User: The target is a SnoaL-like domain-containing protein from Actinomycetes, possibly just one domain of it.

Target sequence: MSRADQIRAAVVAYVDSFNRRDRDSFLGLFADGVVQIDPVGSPPNVGRDALAAFWDNLYAQTEAVDFRIVDLFVTGDEAALLFHITQLTEGGATEVDGIDVFRVDEAGRISMVHGYSDADHVKQRGGGR

Starting minibinder: MSLEEFVERKKKKQEEVTLKYLEDNYPDDKEVELPLYMPFFYPDDDGKIHNFYIEIRVVKEKR

Computed backbone of the complex, before any changes:
């Protein structure tokens, strides 16, 4: 398996973990010292405990996630994912077009995730009861 | 719901969920602090989307 294939597989597994709501698979993808900044401009969440709490908070308020790869670029030790997410909640649906950038370490684990999202690329439906 | 009410509800839920994680994963004889930053989108009454993040810092106290 090439380095690029290894990096691509890590990103695909990341996306798949949300679609399958598979917490253990999600957490197993990360290096111990992973840094998540999402969106860029916010403070970092550092380490697997922070990522576990992030996941638990997301799914405490989310019924389902449809996380779709629009395109995926791999170069060096990084990948840039162009995505479309639909997040379903009791209050309706939120659709986001965005970019996640990943760094993958020599062991094939994700050591960095930087999310790019802004209000111009968010659509919200519902809000009825 | 006002922005203030939205933020307060999200923050309380975030604190609750995060404390449960720490209680489930750390023994009672340890104090553990976990900062967590979560992004949110808030639609105002005109449907305009505002983005922000909520910072919490949860401390599981030893007992």
């Amino acid at each position: 398996m090439s380095r690029a294939d290894q990096i691509r597989a890590a990103v695909v597994a990341y996306v798949d973990s949300f679609n399958r709501r598979d917490r253990d698979s999600f957490l197993g993808l990360f290096a111990d010292g992973v840094v998540q900044i999402d969106p860029v401009g916010s403070p970092p969440n550092v380490g697997r405990d922070a990522l576990a709490a992030f996941w638990d908070n997301l799914y405490a308020q989310t019924e389902a996630v449809d996380f779709r790869i629009v395109d995926l670029f791999v170069t060096g030790d990084e990948a840039a994912l162009l995505f479309h997410i639909t997040q379903l909640t009791e209050g309706g649906a939120t659709e986001v077009d965005g970019i996640d950038v990943f760094r993958v370490d020599e062991a094939g684990r994700i050591s960095m995730v930087h999310g790019y999202s802004d209000a111009d690329h968010v659509k919200q439906r519902g809000g009825g009861r | 719901m006002s922005l203030e009410e939205f933020v307060e509800r999200k923050k309380k839920k975030q604190e609750e969920v995060t404390l449960k994680y720490l209680e489930d994963n750390y023994p009672d004889d340890k104090e553990v602090e976990l900062p967590l930053y979560m992004p949110f989108f808030y639609p105002d009454d005109d449907g305009k989307i505002h983005n922000f993040y909520i910072e919490i810092r949860v401390v599981k106290e030893k007992r």

Model: Nothing here comes from an assay: the structures and all changes in binding are a model's predictions.

User: The first step mutates the binder's Tyr26 to Trp. What happens?

Model: Predicted affinity is far lower. Tyr26, in a binder loop, lies against the target's Asp49 and hydrogen-bonds to it, whereas the Trp variant has no reliable placement on the target. The larger ring, lacking a hydroxyl, probably cannot reproduce that arrangement.

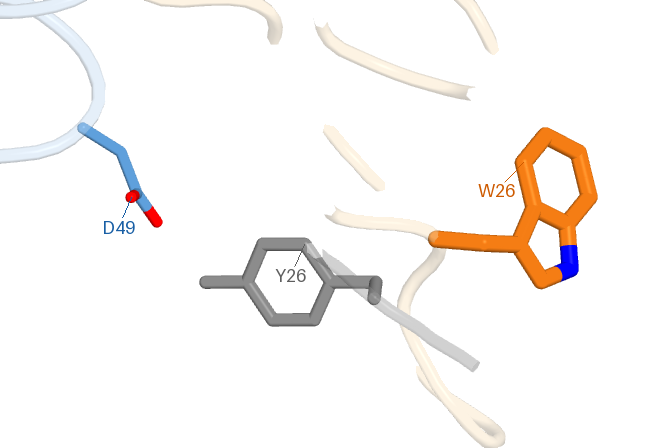
Tyr26 to Trp, overlaid on the earlier pose near target Asp49, with the old side chain gray, the new one orange and target residues blue. In every panel, a dashed line is a polar contact in that particular model; the description keeps to bonds found in a majority of the models.

User: What about Lys13 to Gln?

Model: This also gives a much lower predicted affinity. From the binder's helix, Lys13 rests against target Gln61, which Gln only grazes. Lysine's longer reach may matter, though so small a contact change hardly explains so large a drop.

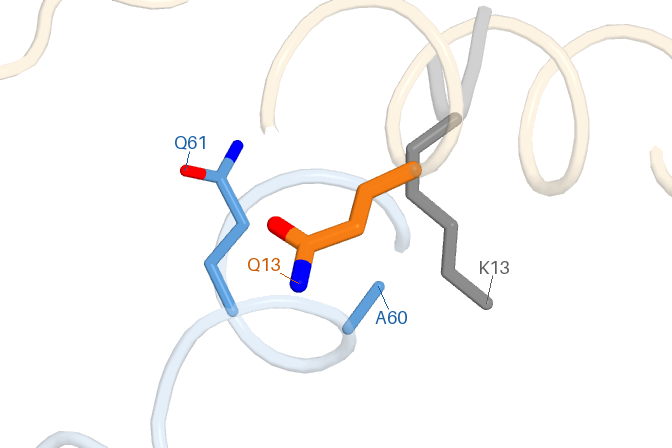
Lys13 to Gln, with target Ala60 and Gln61.

User: And Ile49 to Leu?

Model: Predicted affinity is higher, and this design becomes the baseline. On the binder's second strand, Ile49 contacts target Ala119 and Val122. Leu keeps Val122 and reaches Gln124, while binder Phe41 takes over Ala119. Moving the side chain's branch outward seems to let these hydrophobic residues share the surface better.

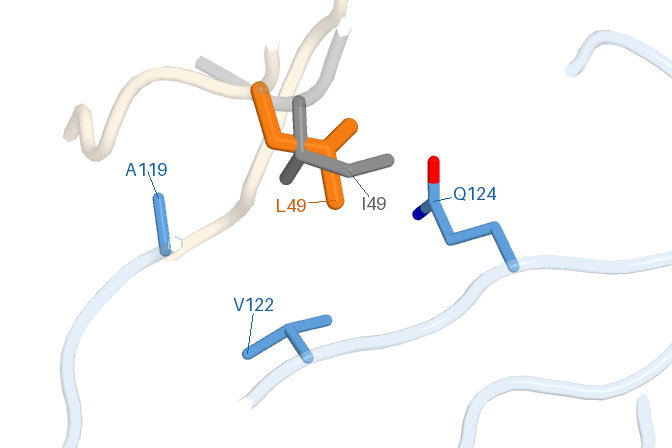
Ile49 to Leu, with target Ala119, Val122 and Gln124.

User: How does Gln14 to Leu fare?

Model: It leaves predicted affinity far below the baseline's. Both side chains sit against target Asn57 from the binder's helix, and binder Tyr37 even adds a contact with target Ser42. The contacts don't account for the loss, but an amide may suit the polar Asn57 better than a hydrocarbon does.

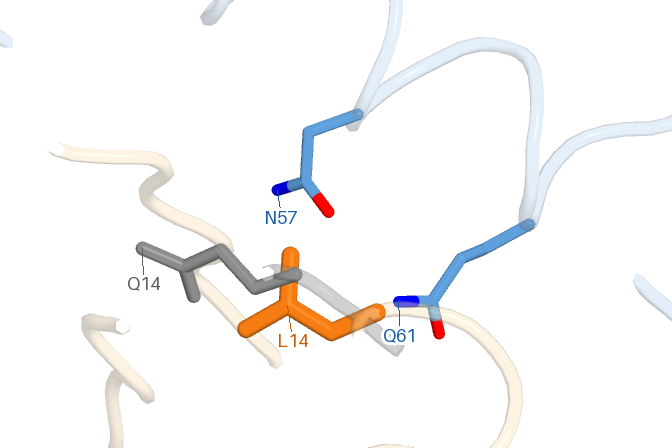
Gln14 to Leu, with target Asn57 and Gln61.

User: What does Tyr37 to Phe do?

Model: Predicted affinity is essentially unchanged, so the baseline keeps Tyr. This residue on the binder's first strand lies along the target loop at Pro43, Pro44 and Asn45, with a backbone hydrogen bond to Asn45. Phe gives up Pro44 but retains the rest, suggesting that the hydroxyl is dispensable.

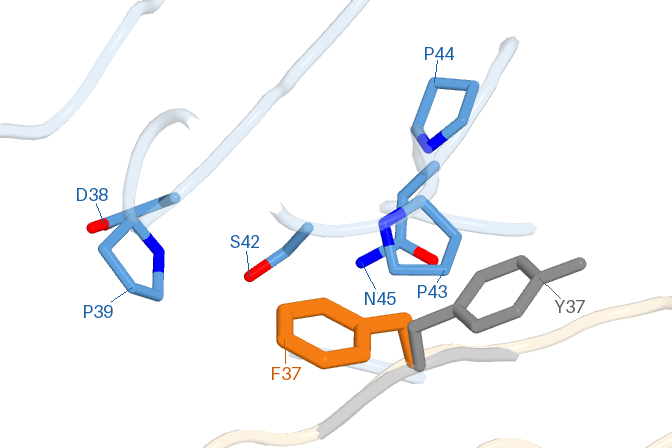
Tyr37 to Phe, with target Asp38, Pro39 and Ser42 through Asn45.

User: And next door, Leu36 to Met?

Model: There is no real change in predicted affinity, and Leu stays. Either residue covers Ala53 and Phe54 on a target helix, and the variant adds a contact between binder Met38 and target Leu58. This nonpolar patch appears to accept a branched or a straight hydrophobic chain.

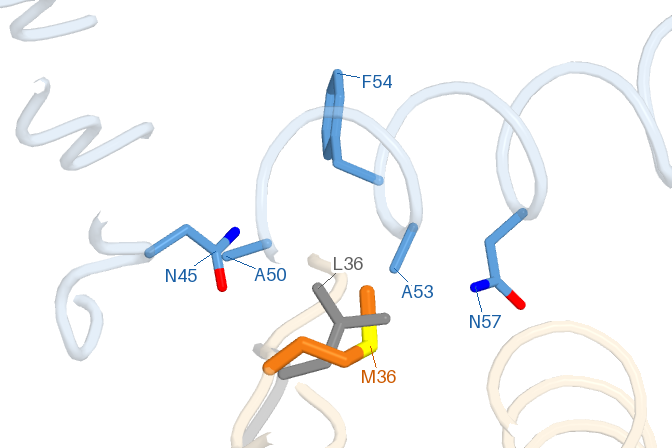
Leu36 to Met, with target Asn45, Ala50, Ala53, Phe54 and Asn57.

User: What if Tyr37 goes to Glu?

Model: Predicted affinity is drastically lower. Where Tyr lines the target's Pro43 to Asn45 stretch, Glu leaves the binding mode uncertain. Since Phe is tolerated, the ring is probably what counts: aromatic faces sit well against prolines, and a charged carboxylate is a poor substitute.

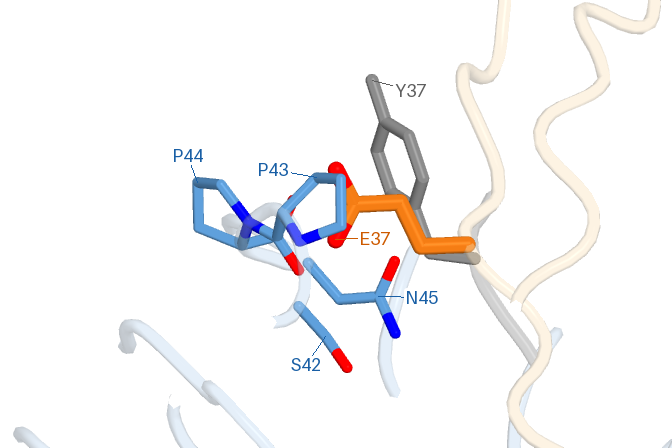
Tyr37 to Glu, overlaid on the earlier pose beside target Ser42 through Asn45.

User: What follows from Leu34 to Tyr?

Model: A far lower predicted affinity. Leu34, on the binder's first strand, nestles against target Asp49 and Ala50, and with Tyr the model cannot settle on a complex. A long, rigid ring may be too bulky this close to the target helix.

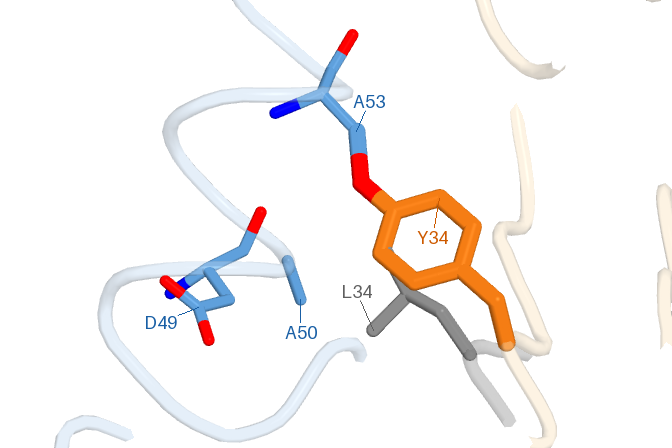
Leu34 to Tyr, with target Asp49, Ala50 and Ala53.

User: How about Tyr26 to Asp?

Model: Predicted affinity ends up much lower, and no dependable pose remains. The mutation removes the ring and hydroxyl that engage target Asp49. It also brings a negative charge near that residue's own, which probably adds repulsion.

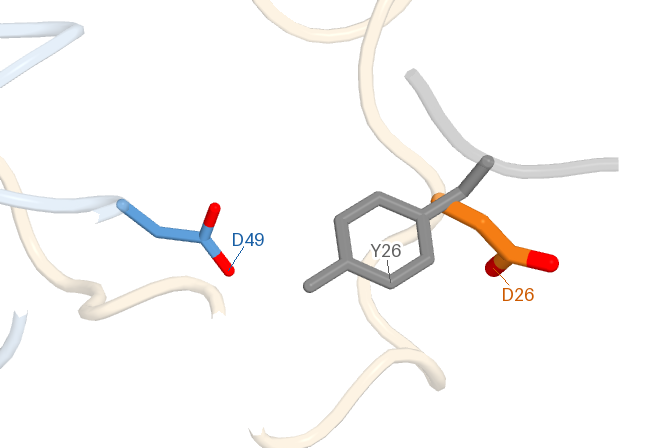
Tyr26 to Asp, overlaid on the earlier pose near target Asp49.

User: The next step is Val17 to Gln. What is the result?

Model: The variant's predicted affinity is far lower. Val17 sits on the binder's helix against target Asp56 and Asn57, while the Gln design cannot be placed with confidence. Although those neighbors are polar, the spot may only have room for a compact side chain.

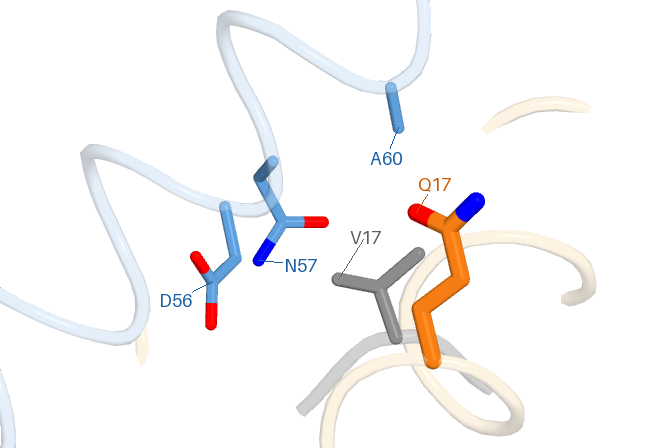
Val17 to Gln, overlaid on the earlier pose with target Asp56, Asn57 and Ala60.

User: And Met38 to Gly?

Model: Predicted affinity is sharply lower. Met38 extends from the binder's first strand to target Phe54 and Asn57, and without it no convincing complex emerges. Gly likely leaves that surface uncovered, and its flexibility may also loosen the strand.

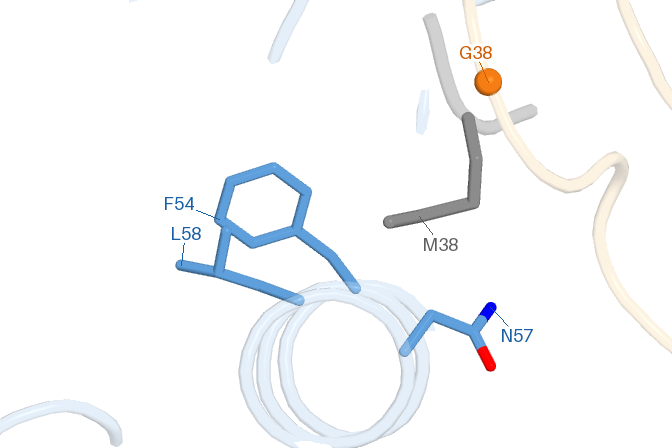
Met38 to Gly, with target Phe54, Asn57 and Leu58.

User: What happens with Phe41 to Gln?

Model: Predicted affinity stays about level, so Phe is retained. On the binder's first strand, Phe41 contacts target Asp118, Ala119 and Val122, whereas Gln just brushes Thr94 and Val122. Binder Pro39 also loses touch with the target's own Pro39. However, binder Lys48 now meets target Ala119 and forms a salt bridge with Asp120, which may offset those losses.

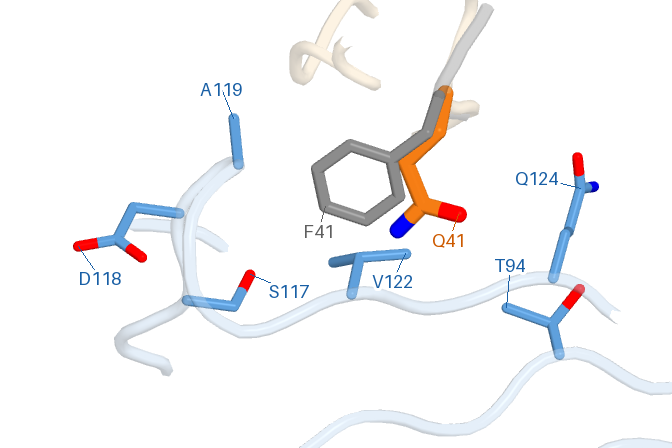
Phe41 to Gln, with target Thr94, Ser117, Asp118, Ala119, Val122 and Gln124.

User: What about Pro35 to Ser?

Model: Predicted affinity is higher, so Ser35 joins Leu49 in the baseline. Both Pro and Ser make only glancing contact with target Asn45 and Ala50, so the contacts offer no explanation. Proline restricts the backbone and lacks an amide hydrogen, and replacing it may help the first strand position its neighbors, binder Leu34 and Leu36.

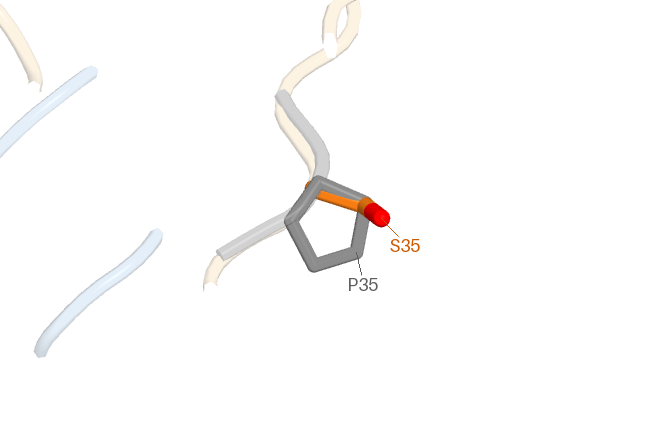
Pro35 to Ser, with no target residue near enough to be drawn.

User: How does Tyr26 to Leu compare?

Model: Its predicted affinity is lower than the new baseline's. Leu still leans on target Asp49 but cannot hydrogen-bond to it. Taken with Trp and Asp, this suggests that the position favors tyrosine's particular combination of a fitting shape and a well-placed donor.

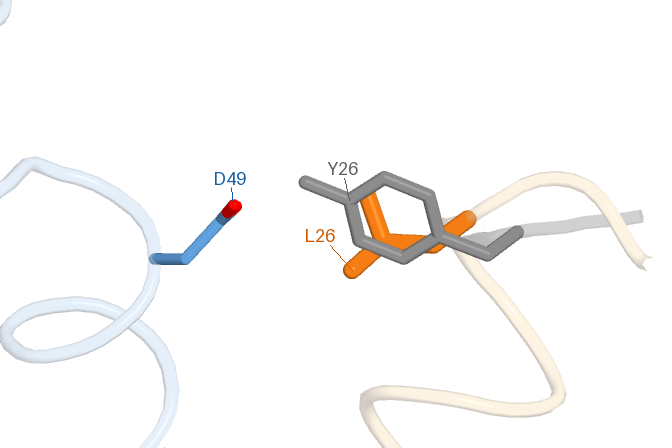
Tyr26 to Leu, with target Asp49.

User: And Phe41 to Ile?

Model: That mutation gives a lower predicted affinity. Phe spans target Ala119 and Val122 in this baseline, while Ile holds only Val122, and a new contact between binder Tyr53 and target Ser42 does not make up for it. Unlike the Gln variant, this one gains no Lys48 salt bridge, so losing the ring may be tolerable only when something compensates.

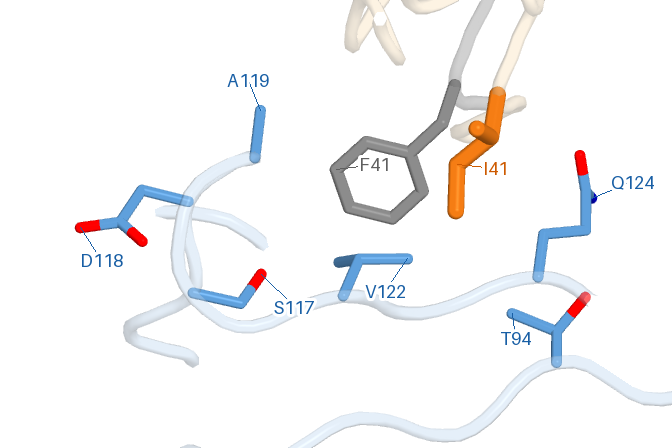
Phe41 to Ile, with target Thr94, Ser117, Asp118, Ala119, Val122 and Gln124.

User: What does His50 to Tyr do?

Model: Predicted affinity hardly moves, and the baseline keeps His. Either ring, on the binder's second strand, only skims target Ala119, so the position probably contributes little to the interface.

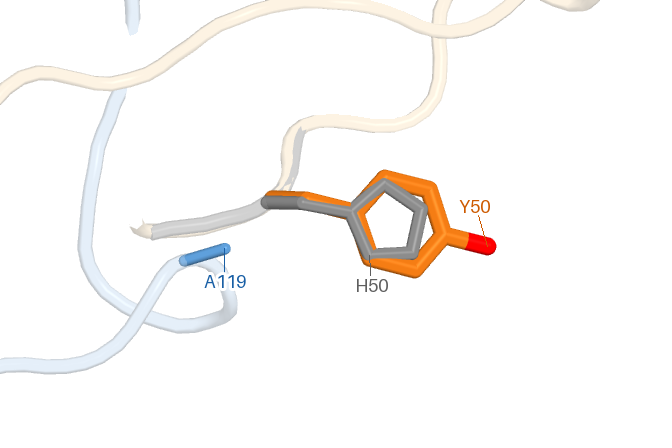
His50 to Tyr, with target Ala119.

User: What about Gln14 to Leu again, now with Ser35 present?

Model: Predicted affinity is again lower, though by less than before. Leu preserves the contact with target Asn57, and binder Tyr53 picks up target Ser42. The contacts still show no cause, but a loss on both baselines supports a preference for the polar Gln.

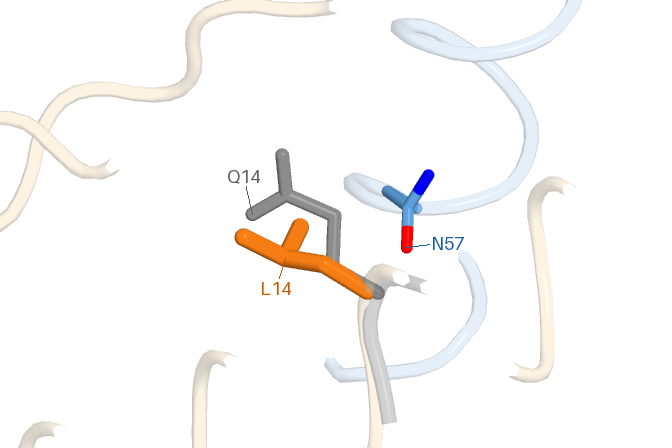
Gln14 to Leu, with target Asn57.

User: How does Met38 to Arg turn out?

Model: Far lower in predicted affinity, with no trustworthy pose to replace the one in which Met meets target Phe54 and Asn57. Arg has length but brings a bulky, charged tip. Together with Gly, it suggests that this site needs filling with something nonpolar.

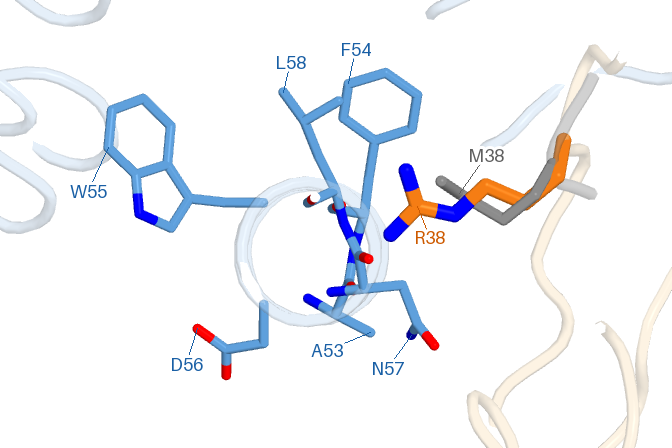
Met38 to Arg, overlaid on the earlier pose with target Ala53 through Leu58.

User: And Tyr21 to His?

Model: Predicted affinity is lower, so Tyr stays. From the binder's helix, Tyr21 hydrogen-bonds to target Asp49 and lies against both Asp49 and Ala52. His keeps that bond and the Ala52 contact, and even adds a hydrogen bond to target Arg23, but it no longer presses against Asp49. The larger ring's coverage seems worth more than the extra bond.

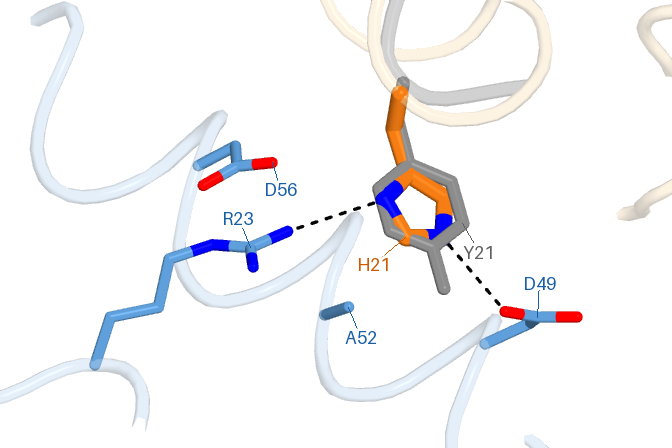
Tyr21 to His, with target Arg23, Asp49, Ala52 and Asp56.

User: Which design is best overall?

Model: The one carrying Ile49 to Leu and Pro35 to Ser. Its predicted affinity is higher than the starting design's, and its interface is modelled with confidence.

Final sequence: MSLEEFVERKKKKQEEVTLKYLEDNYPDDKEVELSLYMPFFYPDDDGKLHNFYIEIRVVKEKR

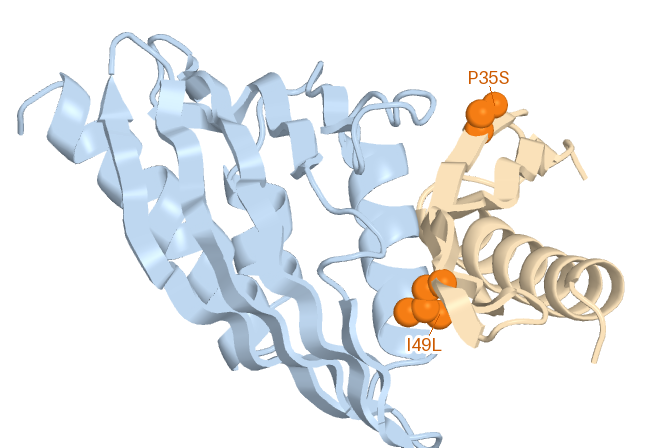
The final complex, with the target pale blue, the binder pale orange and the changed side chains, Ser35 and Leu49, as orange spheres.

User: So what does this target want from a binder?

Model: The predictions favor a close fit along the target helix around Asp49 to Asn57. At its start, binder Tyr21 and Tyr26 both cover and hydrogen-bond to Asp49, with Leu34 alongside. Target Phe54 favors nonpolar partners: Leu or Met at binder position 36 and Met at 38. Near target Asn57 and Gln61, the favored binder residues are compact Val17, polar Gln14 and long Lys13. Binder Thr18 and Lys10 supply hydrogen bonds there, though neither is tested.

The target loop at Pro43 to Asn45 favors an aromatic ring at binder position 37, which also makes a backbone hydrogen bond. Around target Ala119, Val122 and Gln124, binder Leu49 works well with Phe41, although Gln41 does about as well in a model where Lys48 forms a salt bridge. Within the binder's first strand, Ser is preferred to Pro at 35.

The predictions argue against charge at binder positions 26, 37 and 38, extra bulk at 17, 26 and 34, Leu at 14, and smaller replacements for Tyr21, Tyr26 or Met38, even when the replacement brings a new hydrogen bond.